# Fitting an antibody to a loop on a phage tail chaperone-like protein

A protein loop is a mixed chemical problem: its exposed backbone offers hydrogen bonds, while its greasy side chains offer surface to bury. Here, such a loop lies beside helices bearing both hydrophobic and charged residues. The target is a phage tail assembly chaperone-like domain-containing protein from Chromobacterium, and the binder is an antibody Fv.

Target sequence: MLMIAKLPNGMINVPADQLAELGIDEATASRLIRAAKLELLRIERDRRLVASDKTQLPDAPYSAEQRSAWQAYRKQLRDMPESVADIDHVIWPACPA

Starting design: VH: QVQLVQSGAEVKKPGSSVKVSCKASGGSIRDFSVSWVRQAPGQGLEWMGWIFPEYDETNYAQKFQGRVIITADESSNTAYMELNSLKSEDTAVYYCAKVGTYYSSSGQRQSPIGLAIWGQGTMVTVSS VL: DIVLTQTPLSLPVSLGDQASISCRSSQSISPSNPGNGLHWYLQKPGQSPKLLIYKASNRASGVPDRFSGSGSGTDFTLKISRVEAEDLGVYFCSQMNALAVTTFGAGTKLELK

This is the structural model for those sequences.
């Protein structure tokens, strides 16, 4: 069940299928649902960035090509929220070798 | 506990604009909606609109649609209300306010709370 | 949009009196809708409004038990069992829906006779 973490009125942890019952119109509900899905994407993106932080250390044992690949991967991750075409079928960048 | 501190009083000429700030402390402005409410001298309270920064959503009262712009800057933890094309009837104290948070689930049942925390108000005087 | 009509607009009292303020809503405010509520605020002279009662009958933190709220649907009442000097000011009823769209009544000024 998709949960809306917060509504503008201060209600926390709202099931997405409850929005109509609360009197929220379909257009607004769709925007809230998309925002909630984007926030989940950002959480997962941040987890992947954190998991790759070690590759950015100055003394990491990587060639110039490897460093460039990791930097490109991390840039793709940072760009995900703005570049995702289908929030319901996210394709994550492949981690470099 | 969240606190809201507003910018100081302003005197403006008709036709100009005013931008009032509302700085939050004790919590991130990203996490709650900020409403703006005004009160003309001797008059009642009038809701102007809100911003919910986490979702980049705004909602404006119909009376102010087209004249009011509500924004937030997460880096300074500050919300702003800008009112354009000022007239003498815009002379008022402008408040920012935070809704109280509550859970929807029956596990920790709570009631809708309304505007639980208010800024101190900013007097805006519009005179020629 | 919901219209809230408060009566009376001015309520002169003596200290120790019971006071009663009415708020009528143009649309029903259902108790079964967890996102919608009727709230009461007190604005003392020279101060910001302060939340007094939320969702018709719940006292906010620090509010004395001489304040009570009641009502449902379209008719709501705020009562003060024994008015004290610190209770003087303007009382506003307010409705907020799930999207935080907010309406205020015109206010009731509680003042000394």
């Amino acid at each position: 069940m998709l949960m809306i973490a917060k509504l503008p009125n201060g209600m926390i942890n709202v099931p997405a299928d409850q929005l109509a019952e609360l009197g929220i119109d379909e257009a607004t509900a769709s925007r809230l649902i998309r925002a909630a899905k984007l926030e989940l994407l950002r959480i997962e993106r941040d987890r992947r960035l954190v998991a790759s932080d070690k590759t950015q250390l100055p003394d990491a044992p990587y060639s110039a090509e490897q460093r460039s690949a990791w930097q490109a991967y991390r840039k793709q991750l940072r760009d995900m929220p703005e570049s995702v075409a289908d929030i319901d079928h996210v394709i994550w960048p492949a981690c470099p070798a | 506990q969240v606190q809201l501190v507003q910018s100081g009083a302003e005197v403006k000429k008709p036709g100009s604009s005013v931008k009032v700030s509302c700085k939050a402390s004790g919590g991130s402005i990203r996490d709650f909606s900020v409403s703006w409410v005004r009160q003309a001298p001797g008059q009642g309270l009038e809701w102007m609109g809100w911003i919910f920064p986490e979702y980049d959503e705004t909602n404006y009262a119909q009376k102010f649609q087209g004249r009011v712009i509500i924004t937030a800057d997460e880096s300074s933890n500050t919300a702003y209300m800008e009112l354009n094309s000022l007239k003498s009837e815009d002379t008022a104290v402008y408040y920012c306010a935070k809704v109280g948070t509550y859970y929807s689930s029956s596990g920790q049942r709570q009631s809708p709370i309304g505007l639980a925390i208010w800024g101190q108000g900013t007097m805006v005087t519009v005179s020629s | 949009d919901i219209v809230l009509t408060q009566t009376p607009l001015s309520l002169p009292v003596s200290l120790g009196d019971q006071a009663s303020i009415s708020c009528r809503s143009s649309q029903s405010i259902s108790p079964s809708n967890p996102g919608n509520g009727l709230h009461w605020y007190l604005q003392k002279p020279g101060q910001s409004p302060k939340l007094l009662i939320y969702k018709a009958s719940n006292r906010a933190s620090g509010v004395p038990d001489r304040f009570s709220g009641s009502g449902s649907g379209t008719d709501f009442t705020l009562k003060i069992s024994r008015v004290e000097a610190e209770d003087l000011g303007v009382y506003f009823c307010s409705q907020m829906n799930a999207l935080a769209v907010t309406t205020f009544g015109a206010g009731t000024k509680l003042e000394l006779k």

Numbering is sequential along each chain. H: and L: mark the antibody's heavy and light chains, and target residues have no prefix. All structures and outcomes here come from computed predictions of the interface, not from measurements. Each step changes the current lead, initially the starting design, and is compared with it.

## CDR-H1 at the rim

Problem: H:D31 only grazes K6. What does removing its charge with H:D31N do?

Solution: Predicted affinity is about the same, so the current lead stays. The asparagine's backbone hydrogen-bonds to K6, but H:Y102 loses contact with N9, and the changes may cancel.

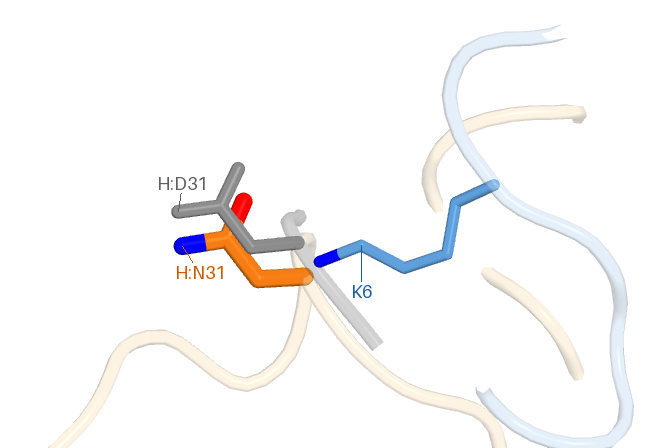
H:D31N beside K6, with the old side chain in gray, the new one in orange and the target in blue. Throughout, dashed lines are the polar contacts of just the one model drawn; a bond that most other predictions lack is treated as absent in the text.

Problem: H:R30 forms a salt bridge with E39 and sits near the like charge of R42. How does H:R30N fare?

Solution: It scores level with the current lead and is set aside. Asparagine makes no steady contact, so an attraction and a repulsion disappear together, plausibly offsetting each other.

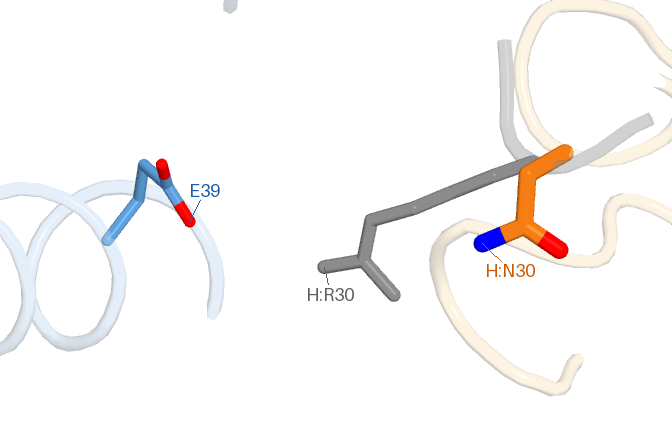
H:R30N with the target's E39.

## CDR-L3 and CDR-H3 around the loop

Problem: L:L99 rests against P8, I24 and T28. What happens with L:L99M?

Solution: The replacement is expected to enhance affinity and enters the current lead. Methionine touches the same residues, and its unbranched, flexible chain may fit them more comfortably. Elsewhere, H:Q110 gains contact with M11 and I12.

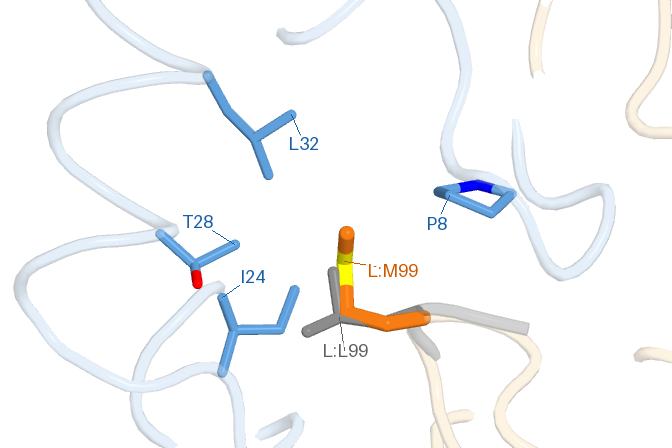
L:L99M among P8, I24, T28 and L32.

Problem: L:N97 lightly brushes N9. Does adding a negative charge with L:N97D matter?

Solution: The score hardly moves, and asparagine stays. Aspartate is just as marginal a contact, probably too peripheral for its charge to count.

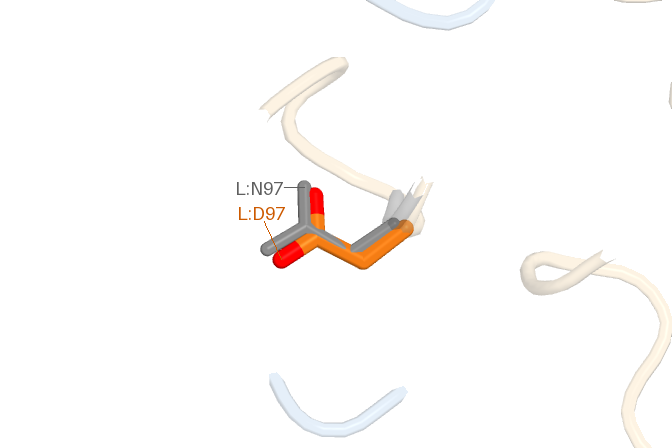
L:N97D, with no target residue near enough to draw.

Problem: H:Q110 lies against M11 and I12 and hydrogen-bonds to the I12 backbone. What about H:Q110E?

Solution: Predicted affinity is essentially unchanged, and the replacement is dropped. Glutamate has no steady target contact, suggesting that glutamine's contacts contribute little.

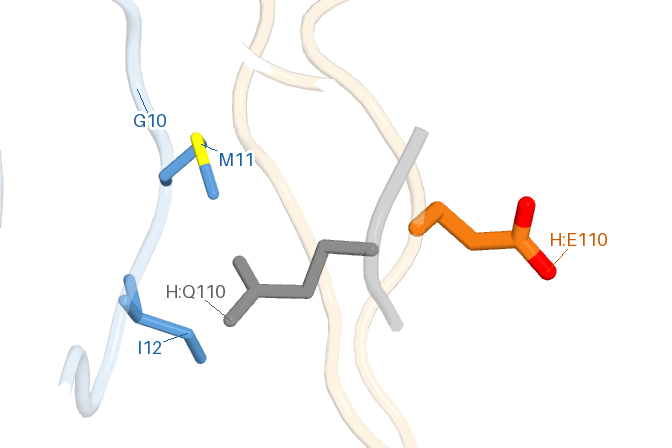
H:Q110E near G10, M11 and I12.

Problem: H:Y103 leans on I12. How does H:Y103K compare?

Solution: The two score alike, so tyrosine remains. Lysine finds no lasting partner, which implies that the ring's contact with I12 is dispensable.

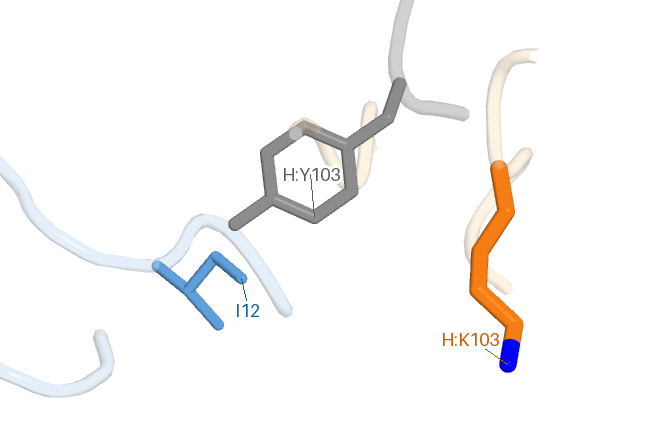
H:Y103K beside I12.

Problem: Back at H:Q110, against M11 and I12, what does the large ring of H:Q110W do?

Solution: It is expected neither to help nor to hurt, and is not kept. Tryptophan makes no steady contact, while H:R109 picks up I12. This stretch of CDR-H3 seems able to rearrange at little cost.

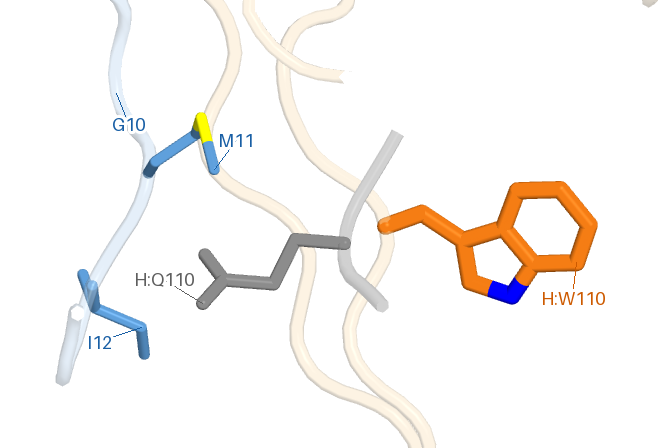
H:Q110W near G10, M11 and I12.

Problem: L:A100 sets its methyl group against P8. What follows from L:A100T?

Solution: This step scores far below the current lead. Threonine only skims P8 and N9, while H:S33 loses its packing on P8 and H:V99 on N9. The branched side chain probably nudges the loop out of its seat.

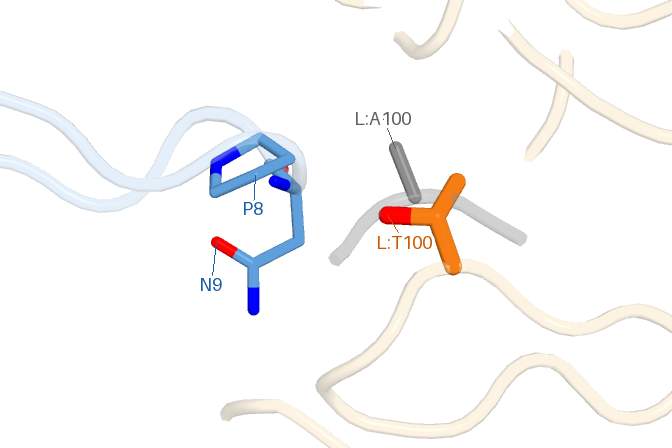
L:A100T beside P8 and N9.

Problem: At the same alanine beside P8, how does the long, flexible side chain of L:A100R do?

Solution: Predicted affinity is far lower, and alanine stays. The complex cannot be modelled with confidence, so there are no contacts to interpret. Both replacements are consistent with a shortage of room.

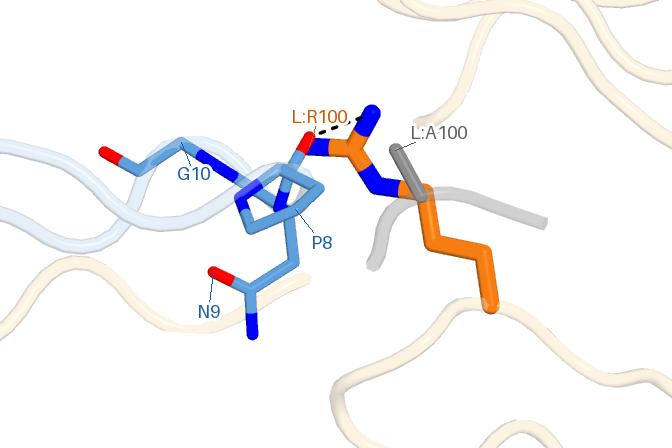
L:A100R with P8, N9 and G10.

## CDR-H2 and the light-chain contacts

Problem: H:F52 covers K6, L7 and P8. What does exchanging the ring for a chain, H:F52M, do?

Solution: It is predicted to stabilize the complex and is carried forward. Methionine keeps those partners, while H:E57 gains packing on R31, L:A98 on L22 and L:M99 on D25. Although H:S33 and L:M99 lose packing on P8, a more pliable side chain may let the whole interface settle.

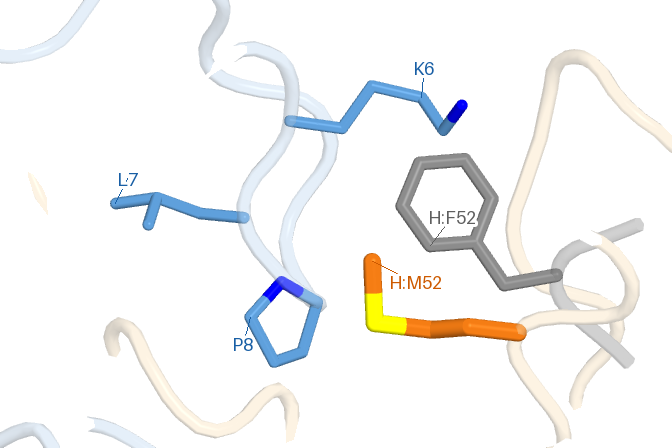
H:F52M against K6, L7 and P8.

Problem: L:G35 hydrogen-bonds to N9 through its backbone. What comes of giving it a side chain with L:G35Y?

Solution: The replacement is expected to reduce affinity, so glycine stays. Tyrosine reaches M11 and L22, but the N9 bond goes, as does the contact of L:P34 with L22. The ring appears to displace more useful interactions than it adds.

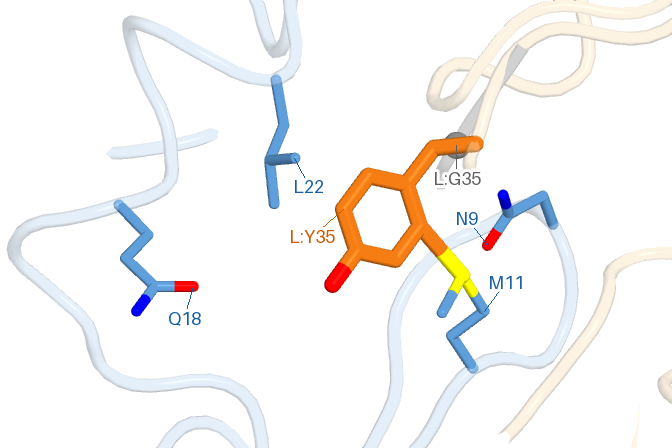
L:G35Y among N9, M11, Q18 and L22.

Problem: L:A98 makes a backbone-to-backbone hydrogen bond with N9 and touches L22 and I24. How does L:A98Y fare?

Solution: It scores far below the current lead and is discarded. Tyrosine contacts M11 and L22 but gives up I24 and the N9 bond. Its bulk likely pushes the backbones apart.

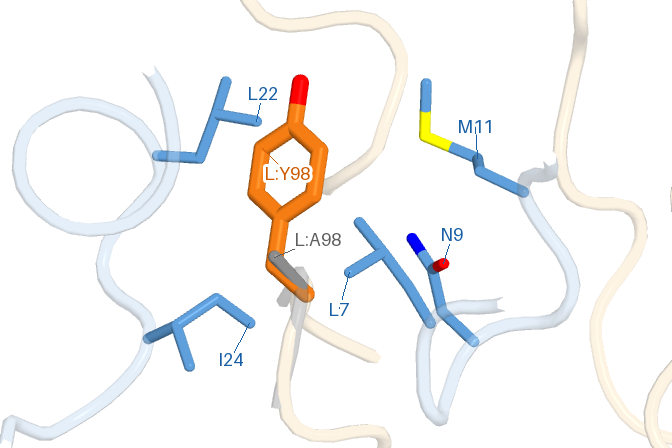
L:A98Y among L7, N9, M11, L22 and I24.

Problem: With L:A98 again bonded to N9 and touching L22 and I24, what about L:A98T?

Solution: Predicted affinity holds steady, and the current lead is unchanged. Threonine preserves alanine's contacts and adds a hydrogen bond to the L22 backbone, which may just pay for its extra size.

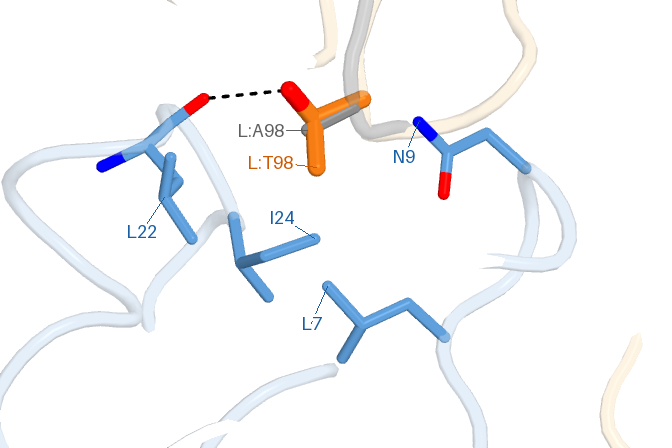
L:A98T with L7, N9, L22 and I24.

Problem: L:M99 now lies along I24, D25 and T28. With H:M52 in place, what does the reversal L:M99L do?

Solution: It is expected to hurt, so methionine remains. Leucine touches P8, I24 and T28 but not D25, while H:Y55 loses L32 and A35 and H:E57 loses its packing on R31. This position seems to influence how the heavy chain meets the helix.

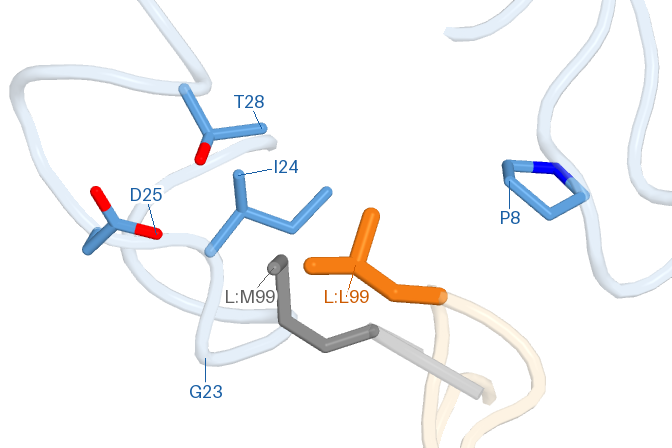
L:M99L with P8, G23, I24, D25 and T28.

## The loop and the neighboring helix

Problem: H:P112 sits against N9 and M11. What is the effect of H:P112Q?

Solution: The scores are comparable, and proline is retained. Glutamine makes no steady contact, but H:T101 gains I12 and L:M96 gains N9, perhaps compensating.

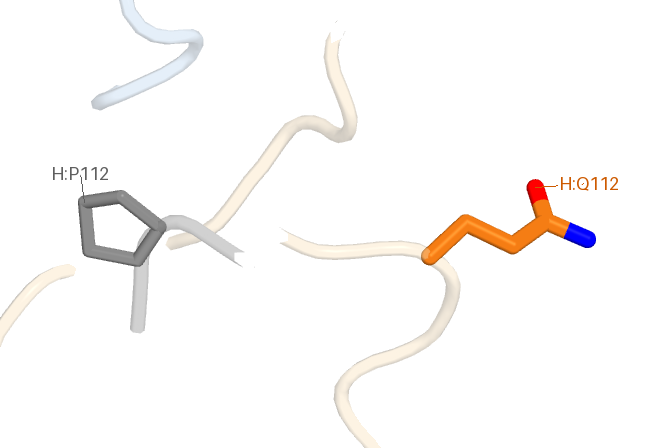
H:P112Q, with the old binder laid onto the new pose and no target residue close enough to draw.

Problem: L:A98 still bonds to N9 and touches L22 and I24. How does L:A98V compare?

Solution: Predicted affinity is much lower, and alanine stays. Valine keeps the same contacts and only the packing of L:M99 on D25 is lost, so contacts alone do not explain the drop. Valine resembles threonine in shape but lacks its hydroxyl, so it may crowd the site without a compensating hydrogen bond.

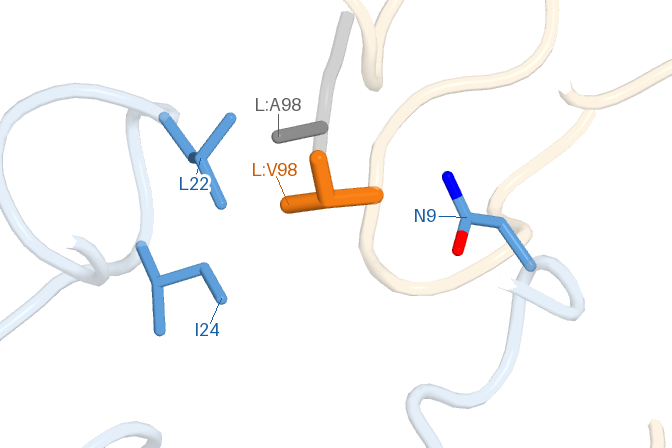
L:A98V beside N9, L22 and I24.

Problem: H:E57 lies against R31 and forms a salt bridge with it. What happens with H:E57L?

Solution: This step scores above the current lead and replaces it. Leucine still packs against R31, while H:M52 gains L32 and the H:Y55 backbone hydrogen-bonds to R31. Arginine has a hydrocarbon stem, and covering it may be worth more than a salt bridge that competes with water.

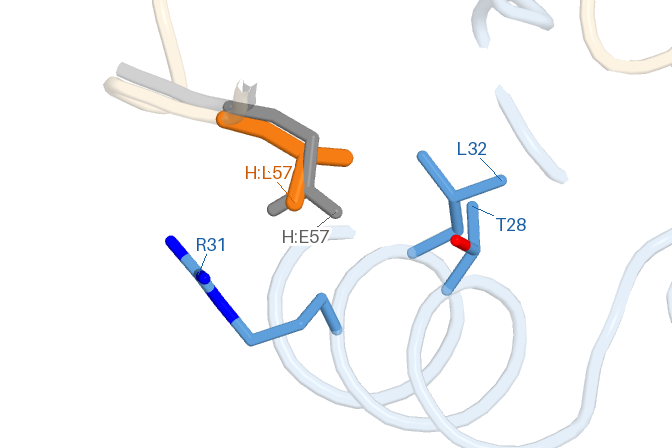
H:E57L with T28, R31 and L32.

Problem: H:Y102 spans N9, G10 and M11, hydrogen-bonding to N9 and pairing its backbone with G10 and I12. What does H:Y102S do?

Solution: No clear change in affinity is predicted, and tyrosine stays. Serine keeps only the backbone bond to G10. New contacts from H:Q110 and H:P112 to M11 may make up the difference.

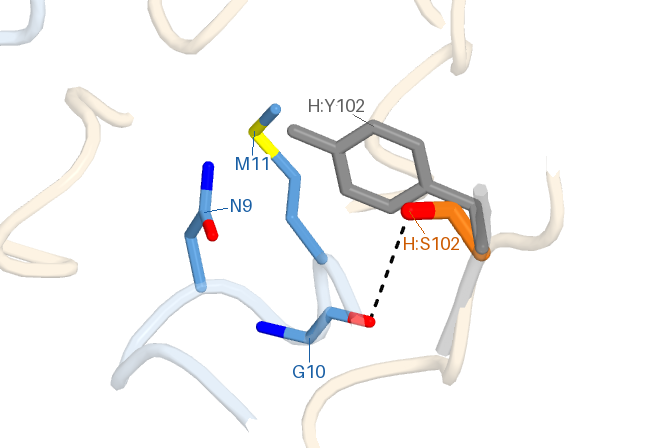
H:Y102S with N9, G10 and M11.

## The whole interface

The best design carries L:L99M, H:F52M and H:E57L. It scores far above the starting design, and its interface is predicted with confidence.

Final design: VH: QVQLVQSGAEVKKPGSSVKVSCKASGGSIRDFSVSWVRQAPGQGLEWMGWIMPEYDLTNYAQKFQGRVIITADESSNTAYMELNSLKSEDTAVYYCAKVGTYYSSSGQRQSPIGLAIWGQGTMVTVSS VL: DIVLTQTPLSLPVSLGDQASISCRSSQSISPSNPGNGLHWYLQKPGQSPKLLIYKASNRASGVPDRFSGSGSGTDFTLKISRVEAEDLGVYFCSQMNAMAVTTFGAGTKLELK

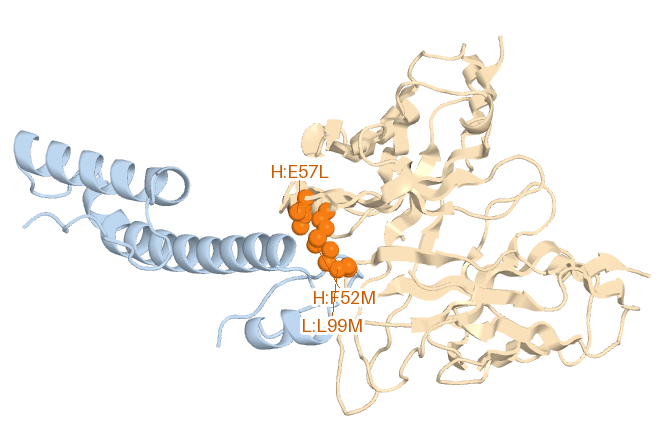
The final complex, with the target in pale blue, the binder in pale orange and the changed side chains as orange spheres.

The predictions favor a close fit around the target loop, especially P8 and N9. That means small residues at L:G35, L:A98 and L:A100, with the first two keeping their backbone hydrogen bonds to N9. Threonine is tolerated at position 98 of the light chain, but valine there, tyrosine at either hydrogen-bonding position and the larger replacements for L:A100 are best avoided.

Around that core, the models prefer nonpolar side chains: flexible H:M52 over K6, L7, P8 and L32, flexible L:M99 along I24, D25 and T28, and H:L57 against R31. H:W50 on P8 and H:Y55 on L32 and A35 also line the interface, though neither is tested. The CDR-H3 side chains tried near M11 and I12 are individually forgiving, and neither of the salt bridges removed appears essential.